The target is the YjbR protein from Hyphomicrobiales, possibly a single domain of it: MATSPDDLRRIFLALPGVAESTHHGTMSFMVAKRFLGRIRDEDTVFALRCELDERDFLIEIEPEAFFTTDHYRGYPYVLIRLAAIDAERMAPLVERAWRMAAPKRLIASYDQARAAEG

The starting nanobody, numbered sequentially along its chain: DVQLVESGGGLVQAGGSLRLSCAASGFTISDYAMYWGRQAPGKGREWVSGISAGSGNIAYAKSVKGRFTISRDNAKNTLYLQMNNLKPEDTALYYCARMDKRLRRVAYWGQGTQVTVSS

Folding the sequences together gives this model.
């Protein structure tokens, strides 16, 4: 199954402090004024914040879904073909991106709330 | 010297289980992305599962999702693949592999351990 723009909104906006914005005229997401990612290529590709080592892992194991370009050389982002990934697989990738960018206090509050619920 | 030594393969009936081990030496396993791959007779190599450094991300091939589980034991410096509900099409040489951080690609792998699933 594919991931839709509505799926992306549901996934991103469920995380604390995430806001939808516009970047290069396209849907994008931010936390605490830090960029998490944006949709591209007529809603077929999503550029998502991702550690370089993690990007290499994803591209190695799932090259049908994950790739990069020279534009992103050295920048911590992975490109995702939305037709090749479902929302269930997308959600943990988005949370990981959020953890890279969100303020530590926000992450701690989020983790505490989840531990109290469990 | 980086070494990866697989074990735990064998002959098993369809529906059965096996647990593969990959003993790593020359590096700390938790510092690297690690993978299980397999190669069936007369076929190309395919990735089966991977686990990122720090275990933040785990991936499985569609054909094994829900049946196989990758894990590692950092105290033993060992990677595992638990294989349940085995099928004849799982018959292959299974090998573990490690990412090379400078090349940003897998560049180390073991000799493999044979898994044969009879119908």
């Amino acid at each position: 199954m594919a991931t839709s723009p509505d799926d992306l909104r549901r996934i991103f906006l469920a995380l604390p402090g995430v806001a939808e914005s516009t970047h290069h005229g396209t849907m994008s997401f931010m936390v605490a004024k830090r960029f998490l990612g944006r949709i591209r290529d007529e809603d077929t590709v999503f550029a998502l914040r991702c550690e370089l080592d993690e990007r290499d892992f994803l591209i190695e194991i799932e090259p049908e879904a994950f790739f990069t370009t020279d534009h992103y050389r050295g920048y911590p982002y992975v490109l995702i073909r939305l037709a090749a990934i479902d929302a269930e697989r997308m959600a943990p990738l988005v949370e990981r991106a959020w953890r890279m960018a969100a303020p530590k206090r926000l992450i701690a509050s989020y983790d505490q709330a989840r531990a109290a619920e469990g | 010297d980086v070494q990866l030594v697989e074990s735990g393969g064998g002959l098993v009936q369809a529906g059965g289980s096996l647990r593969l081990s990959c003993a790593a030496s020359g590096f700390t396993i938790s510092d690297y992305a690690m993978y299980w791959g397999r190669q069936a007779p007369g076929k190309g190599r395919e990735w089966v599962s991977g686990i990122s450094a720090g275990s933040g991300n785990i991936a499985y091939a569609k054909s094994v999702k829900g049946r196989f589980t990758i894990s590692r034991d950092n105290a033993k410096n060992t990677l595992y693949l638990q294989m349940n509900n085995l099928k004849p099409e799982d018959t292959a040489l299974y090998y573990c592999a490690r990412m090379d951080k400078r090349l940003r690609r897998v560049a180390y792998w073991g000799q493999g351990t044979q898994v044969t699933v009879s119908s």

All structures and binding outcomes here are computed predictions, with no affinity measurements behind them.

## Step 1: G50F + I51F + V106N

G50F + I51F + V106N ranks far worse than the starting design, our first reference. In CDR2, G50 and I51 only graze target F57, while V106 in CDR3 rests against target E60. The variant has no reliable bound structure. Two new rings may crowd the interface, but their effect cannot be separated from that of V106N.

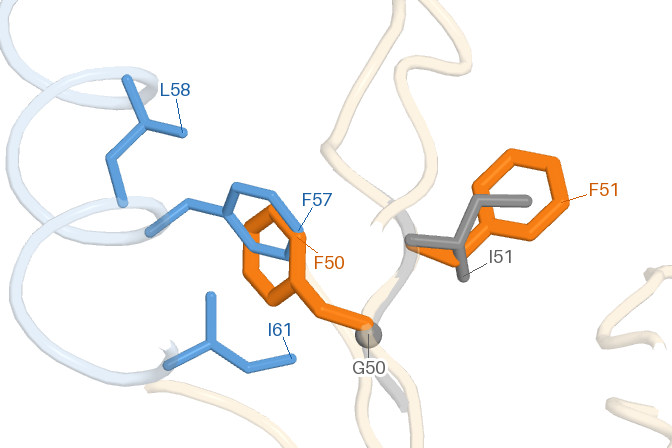
G50F + I51F overlaid on the reference pose near target F57, L58 and I61, with old side chains gray, new ones orange and target residues blue. These views use one predicted model apiece and draw its polar contacts as dashes; only those that persist from model to model count as bonds in the text.

## Step 2: A59I

With A59I, the modelled interaction gets stronger. Alanine at this CDR2 position touches target I61, whereas isoleucine also reaches target F57. Covering more of these hydrophobic helix residues probably explains the gain, which comes even though binder R104 now lies near the like-charged target R73. This variant becomes the reference.

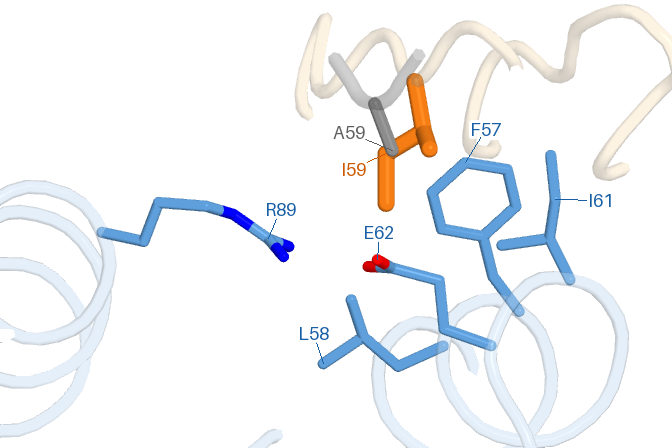
A59I beside target F57, L58 and I61.

## Step 3: S55I

S55I makes the modelled interaction much weaker. The CDR2 serine has no lasting contact with the target, yet the isoleucine variant cannot be placed with confidence. The contacts do not explain this result.

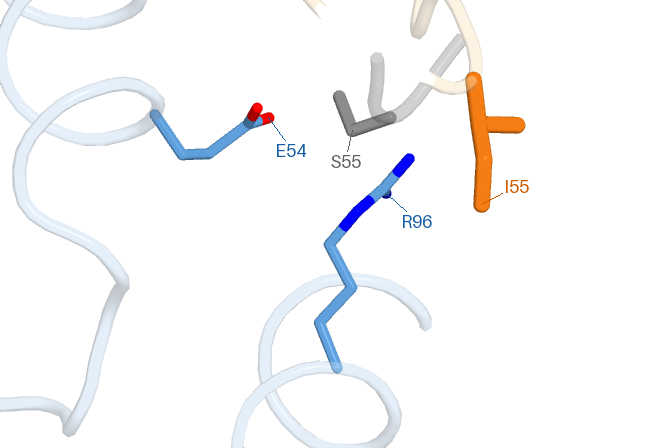
S55I overlaid on the reference pose near target E54 and R96.

## Step 4: Y35R

Y35R ranks far worse than the reference. The CDR1 tyrosine lies against target F57, E60 and I61, and no dependable pose emerges with arginine. A positive charge might seem a good partner for E60, but a flexible, charged chain is probably a poor substitute for a ring against the two hydrophobic residues.

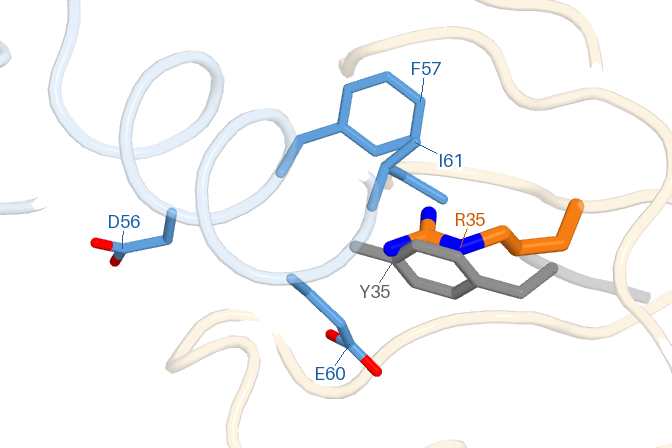
Y35R with target F57, E60 and I61.

## Step 5: S52H

After S52H, the modelled interaction is much weaker. S52 in CDR2 hydrogen-bonds to target E54 and touches target F57. Histidine leaves the binding mode uncertain, perhaps because its ring needs more room than this site offers.

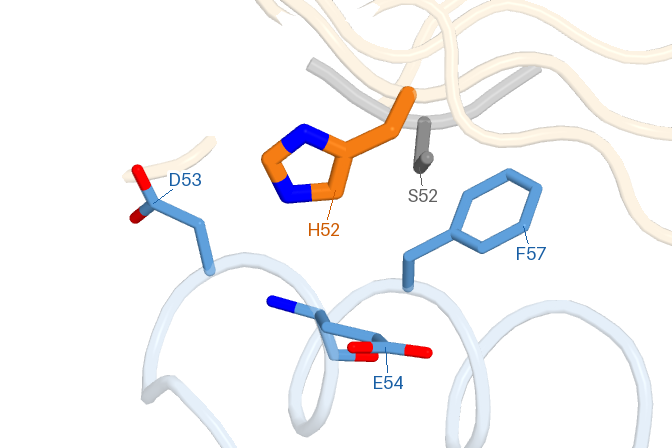
S52H near target D53, E54 and F57.

## Step 6: I59W

The I59W variant ranks far worse. Isoleucine fits against target F57 and I61, while tryptophan yields no convincing complex. Adding hydrophobic surface helps only where it fits, and the broad indole probably exceeds the available space.

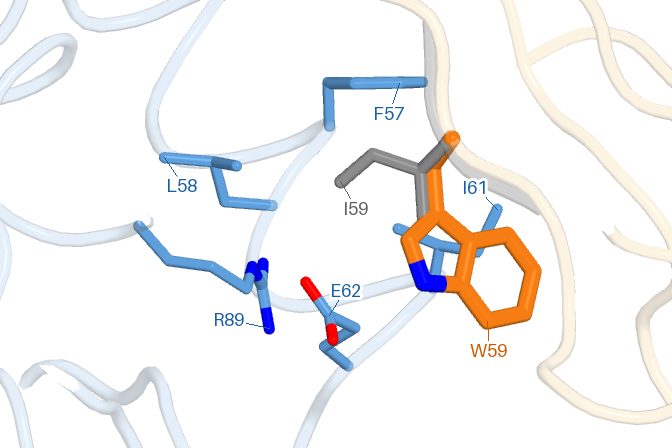
I59W overlaid on the reference pose near target F57, L58 and I61.

## Step 7: Y35V + S55V

Y35V + S55V weakens the modelled interaction. Binder V35 still touches target F57 and I61 but no longer reaches E60, and framework W47 also loses its hydrogen bonds and packing with that glutamate. New contacts from binder I59 to target R89 and binder M99 to target F57 apparently do not compensate. V55 makes no stable contact, so the shorter residue at 35 is a plausible cause, although step 3 shows that position 55 can matter too.

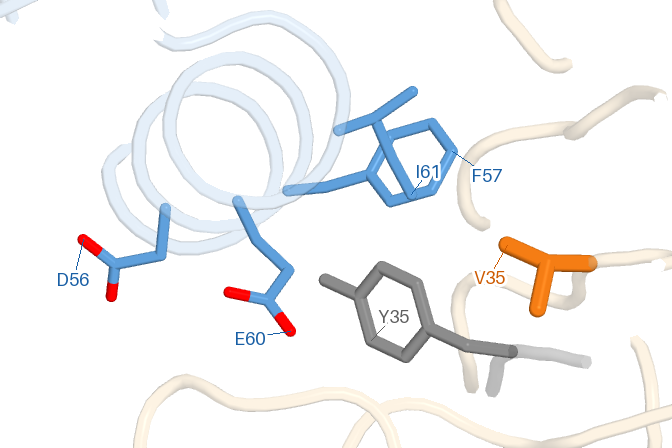
Y35V facing target F57, E60 and I61.

## Step 8: N57Q + R104Y

Together, N57Q + R104Y rank far worse. N57 in CDR2 hydrogen-bonds to target E54 and touches target F57 and R96, while R104 in CDR3 forms a salt bridge with target D56. Glutamine moves the amide outward and tyrosine removes the charge. Either could explain why no reliable pose is found.

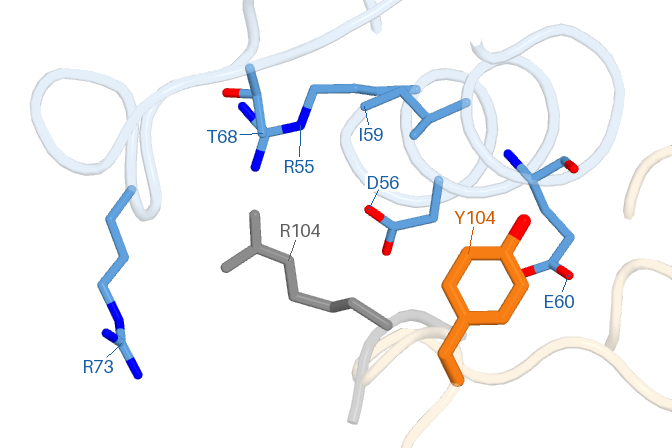
R104Y overlaid on the reference pose near target R55, D56 and R73.

## Step 9: S52T

S52T leaves the modelled interaction much weaker. Threonine keeps a hydroxyl like the one that bonds to target E54, yet gives no trustworthy complex. Its extra methyl group may be too much beside target F57, which would agree with the histidine result.

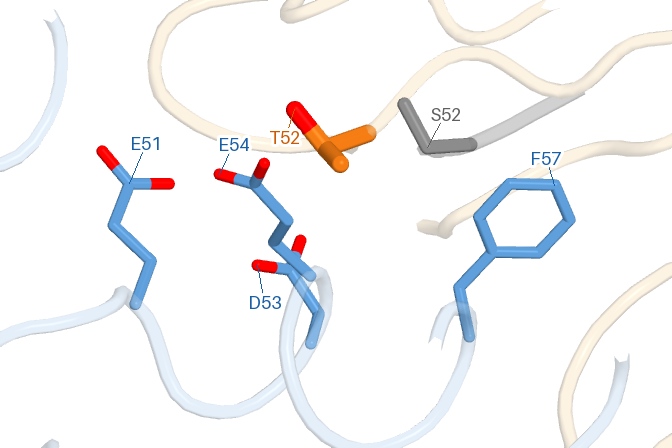
S52T alongside target D53, E54 and F57.

## Step 10: S52R + S55G + R105G

The combination S52R + S55G + R105G ranks far worse. Binder S55 has no regular target partner, and R105 in CDR3 only brushes target E60. Suspicion therefore falls on the large arginine replacing S52 beside target E54 and F57, but with three mutations and no settled pose, that remains an inference.

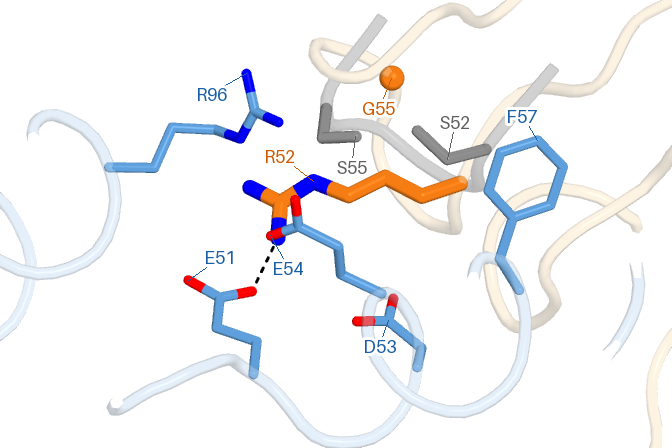
S52R + S55G with target E54, F57 and R96.

## Step 11: N57I + M99Y + V106A

With N57I + M99Y + V106A, the modelled interaction gets weaker. Binder I57 gives up the hydrogen bond to target E54 but reaches target L58 and L93. In CDR3, Y99 hydrogen-bonds to target D56 and touches D53 while leaving E60, and A106 keeps only its backbone hydrogen bond to E60. Binder Y35 also loses its packing there, and W47 its hydrogen bonds to that residue. This retreat from target E60 may outweigh the new contacts.

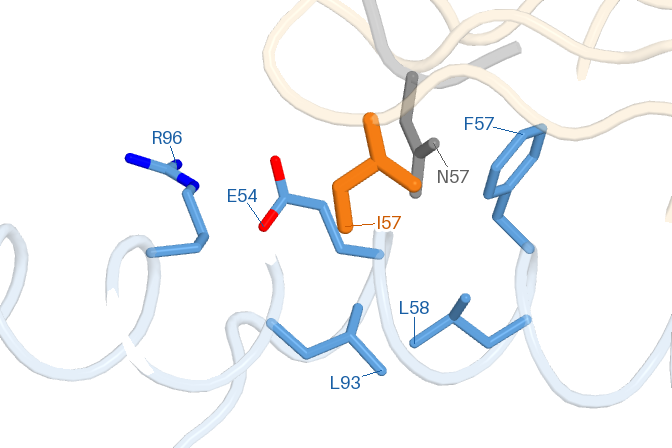
N57I among target E54, F57, L58 and L93.

## Step 12: S30I + N57L + R104K

S30I + N57L + R104K ranks better, and all three join A59I in the reference. Binder L57 trades the hydrogen bond to target E54 and contact with F57 for target L58 and L93, natural partners for a leucine. K104 still touches target D56, without the salt bridge, and I30 in CDR1 makes no lasting contact.

Elsewhere, binder I59 reaches target L58 and binder K62 forms a salt bridge with target D86, while Y35's packing and W47's hydrogen bonds to target E60 disappear. Broader hydrophobic contact plausibly drives the gain, though no single mutation can be credited.

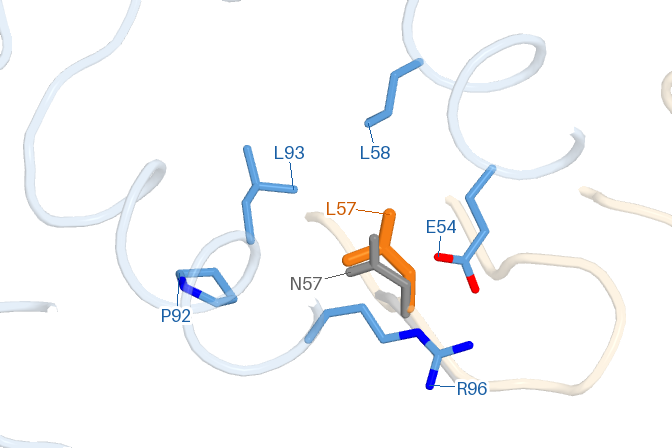
N57L near target E54, L58, L93 and R96, with the old binder overlaid on the new pose.

## Step 13: M34E + S52N + M99Y

M34E + S52N + M99Y greatly weakens the modelled interaction. In the reference, M34 in CDR1 skims target F57, S52 bonds to target E54, and M99 lies across target D56, F57 and E60. The variant cannot be positioned reliably. Enlarging residues 52 and 99 could contribute, as could putting a charge at 34, which usually faces the nanobody core.

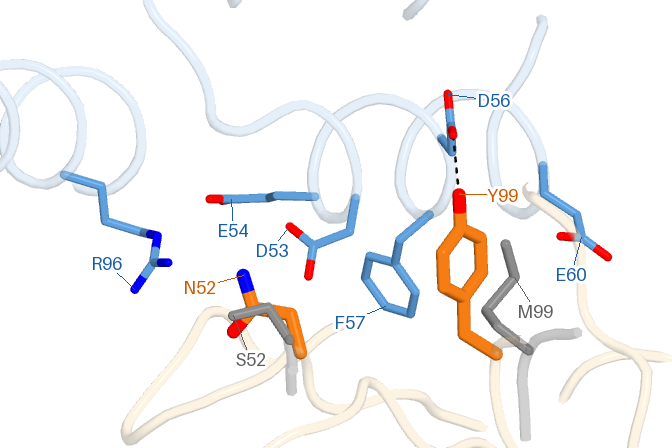
S52N + M99Y near target E54, D56, F57 and E60.

## Step 14: A33V + M99K

The pair A33V + M99K ranks far worse. A33 in CDR1 sits against target F57, where a branched side chain may not fit. Lysine at 99 could in principle complement target D56 and E60, but it replaces methionine's nonpolar tip. No credible complex is available to distinguish these effects.

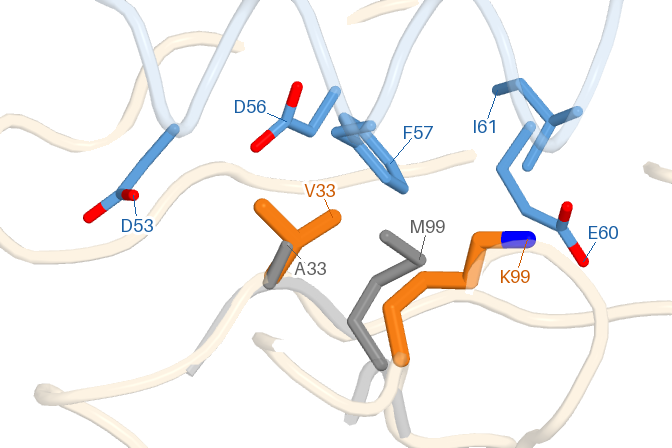
A33V + M99K overlaid on the reference pose near target D56, F57 and E60.

## Step 15: G50D + S52K + L57R

For G50D + S52K + L57R, the modelled interaction is far weaker. Charged residues replace a glycine next to target F57, a serine bonded to target E54 and a leucine against target L58 and L93. No clear binding mode remains, suggesting that any attraction to E54 cannot pay for the added bulk and buried charge.

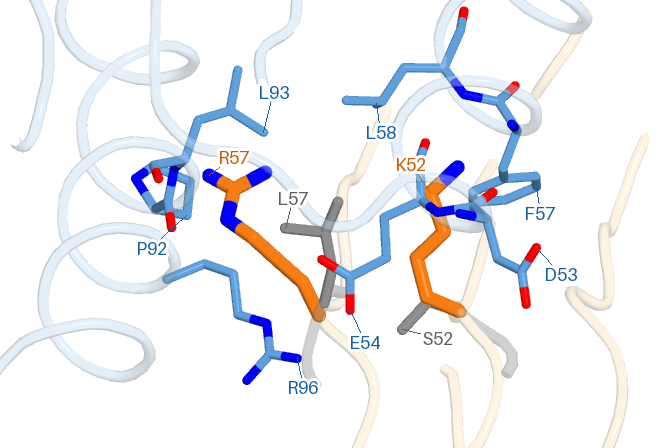
S52K + L57R overlaid on the reference pose near target E54, L58, L93 and R96.

## Step 16: G50W + L57Y + K104N

G50W + L57Y + K104N ranks far worse. Large rings replace the glycine beside target F57 and the leucine against target L58 and L93, while asparagine shortens the side chain touching target D56. The pose is unresolved. Crowding at binder position 50 would fit steps 1 and 15, although that position never changes alone.

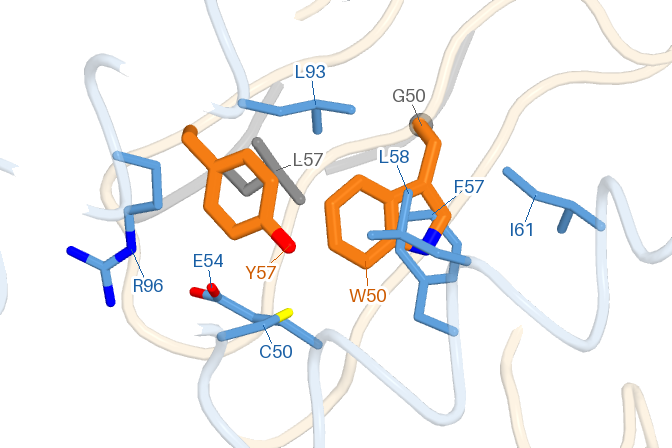
G50W + L57Y overlaid on the reference pose near target F57, L58, I61 and L93.

## Step 17: M99Y

On its own, M99Y makes the modelled interaction weaker. Tyrosine keeps methionine's contacts with target D56 and E60 but loses F57. Binder K65 also loses a hydrogen bond to the backbone of target E88, while binder K101 gains a salt bridge to target D53 and W47 reaches target E62. Flexible methionine may follow this helix surface better than a rigid ring.

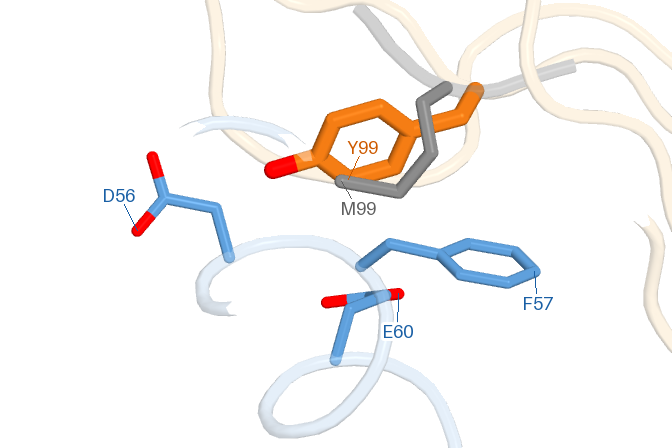
M99Y against target D56, F57 and E60.

## Step 18: A33S + I59A

A33S + I59A ranks better and becomes the reference. Binder S33 stays against target F57, and the restored A59 touches target F57 and I61 while releasing L58. Y35 regains its packing with target E60, and W47 its hydrogen bonding. That recovery may outweigh the loss of S52's bond to target E54 and K62's salt bridge to target D86. Since isoleucine helped in step 2, either its value depends on its neighbors or A33S offsets its removal.

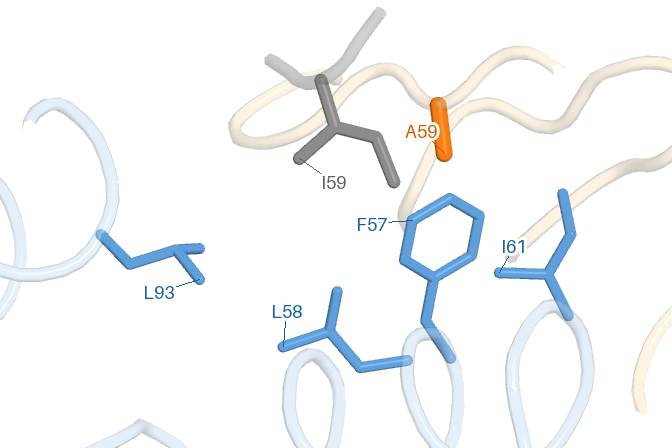
I59A beside target F57, L58 and I61.

## The resulting design

The best design overall carries S30I + A33S + N57L + R104K. It ranks far better than the start, with moderate confidence in its predicted interface.

Its sequence is: DVQLVESGGGLVQAGGSLRLSCAASGFTIIDYSMYWGRQAPGKGREWVSGISAGSGLIAYAKSVKGRFTISRDNAKNTLYLQMNNLKPEDTALYYCARMDKRLKRVAYWGQGTQVTVSS

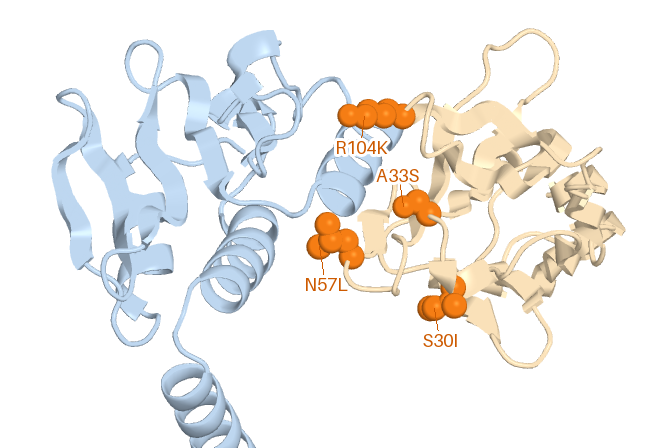
The final complex, with the target pale blue, the binder pale orange and side chains that differ from the start as orange spheres.

## What this target wants

The predictions favor a close fit around the target helix bearing F57, E60 and I61. Binder Y35 and W47 provide aromatic packing, with W47 also hydrogen-bonding to E60. Flexible M99 and nonpolar V106 support that glutamate, and lysine or arginine at 104 meets target D56. The best variants place leucine at binder position 57, against target L58 and L93.

Around target F57, the predictions favor small binder residues: alanine or serine at 33, glycine at 50 and serine at 52, where size seems to matter more than the hydrogen bond. Position 59 accepts alanine or isoleucine. They argue against tryptophan at 59, tyrosine at 99, isoleucine at 55, replacing Y35, and bringing new charges onto the target's hydrophobic patch.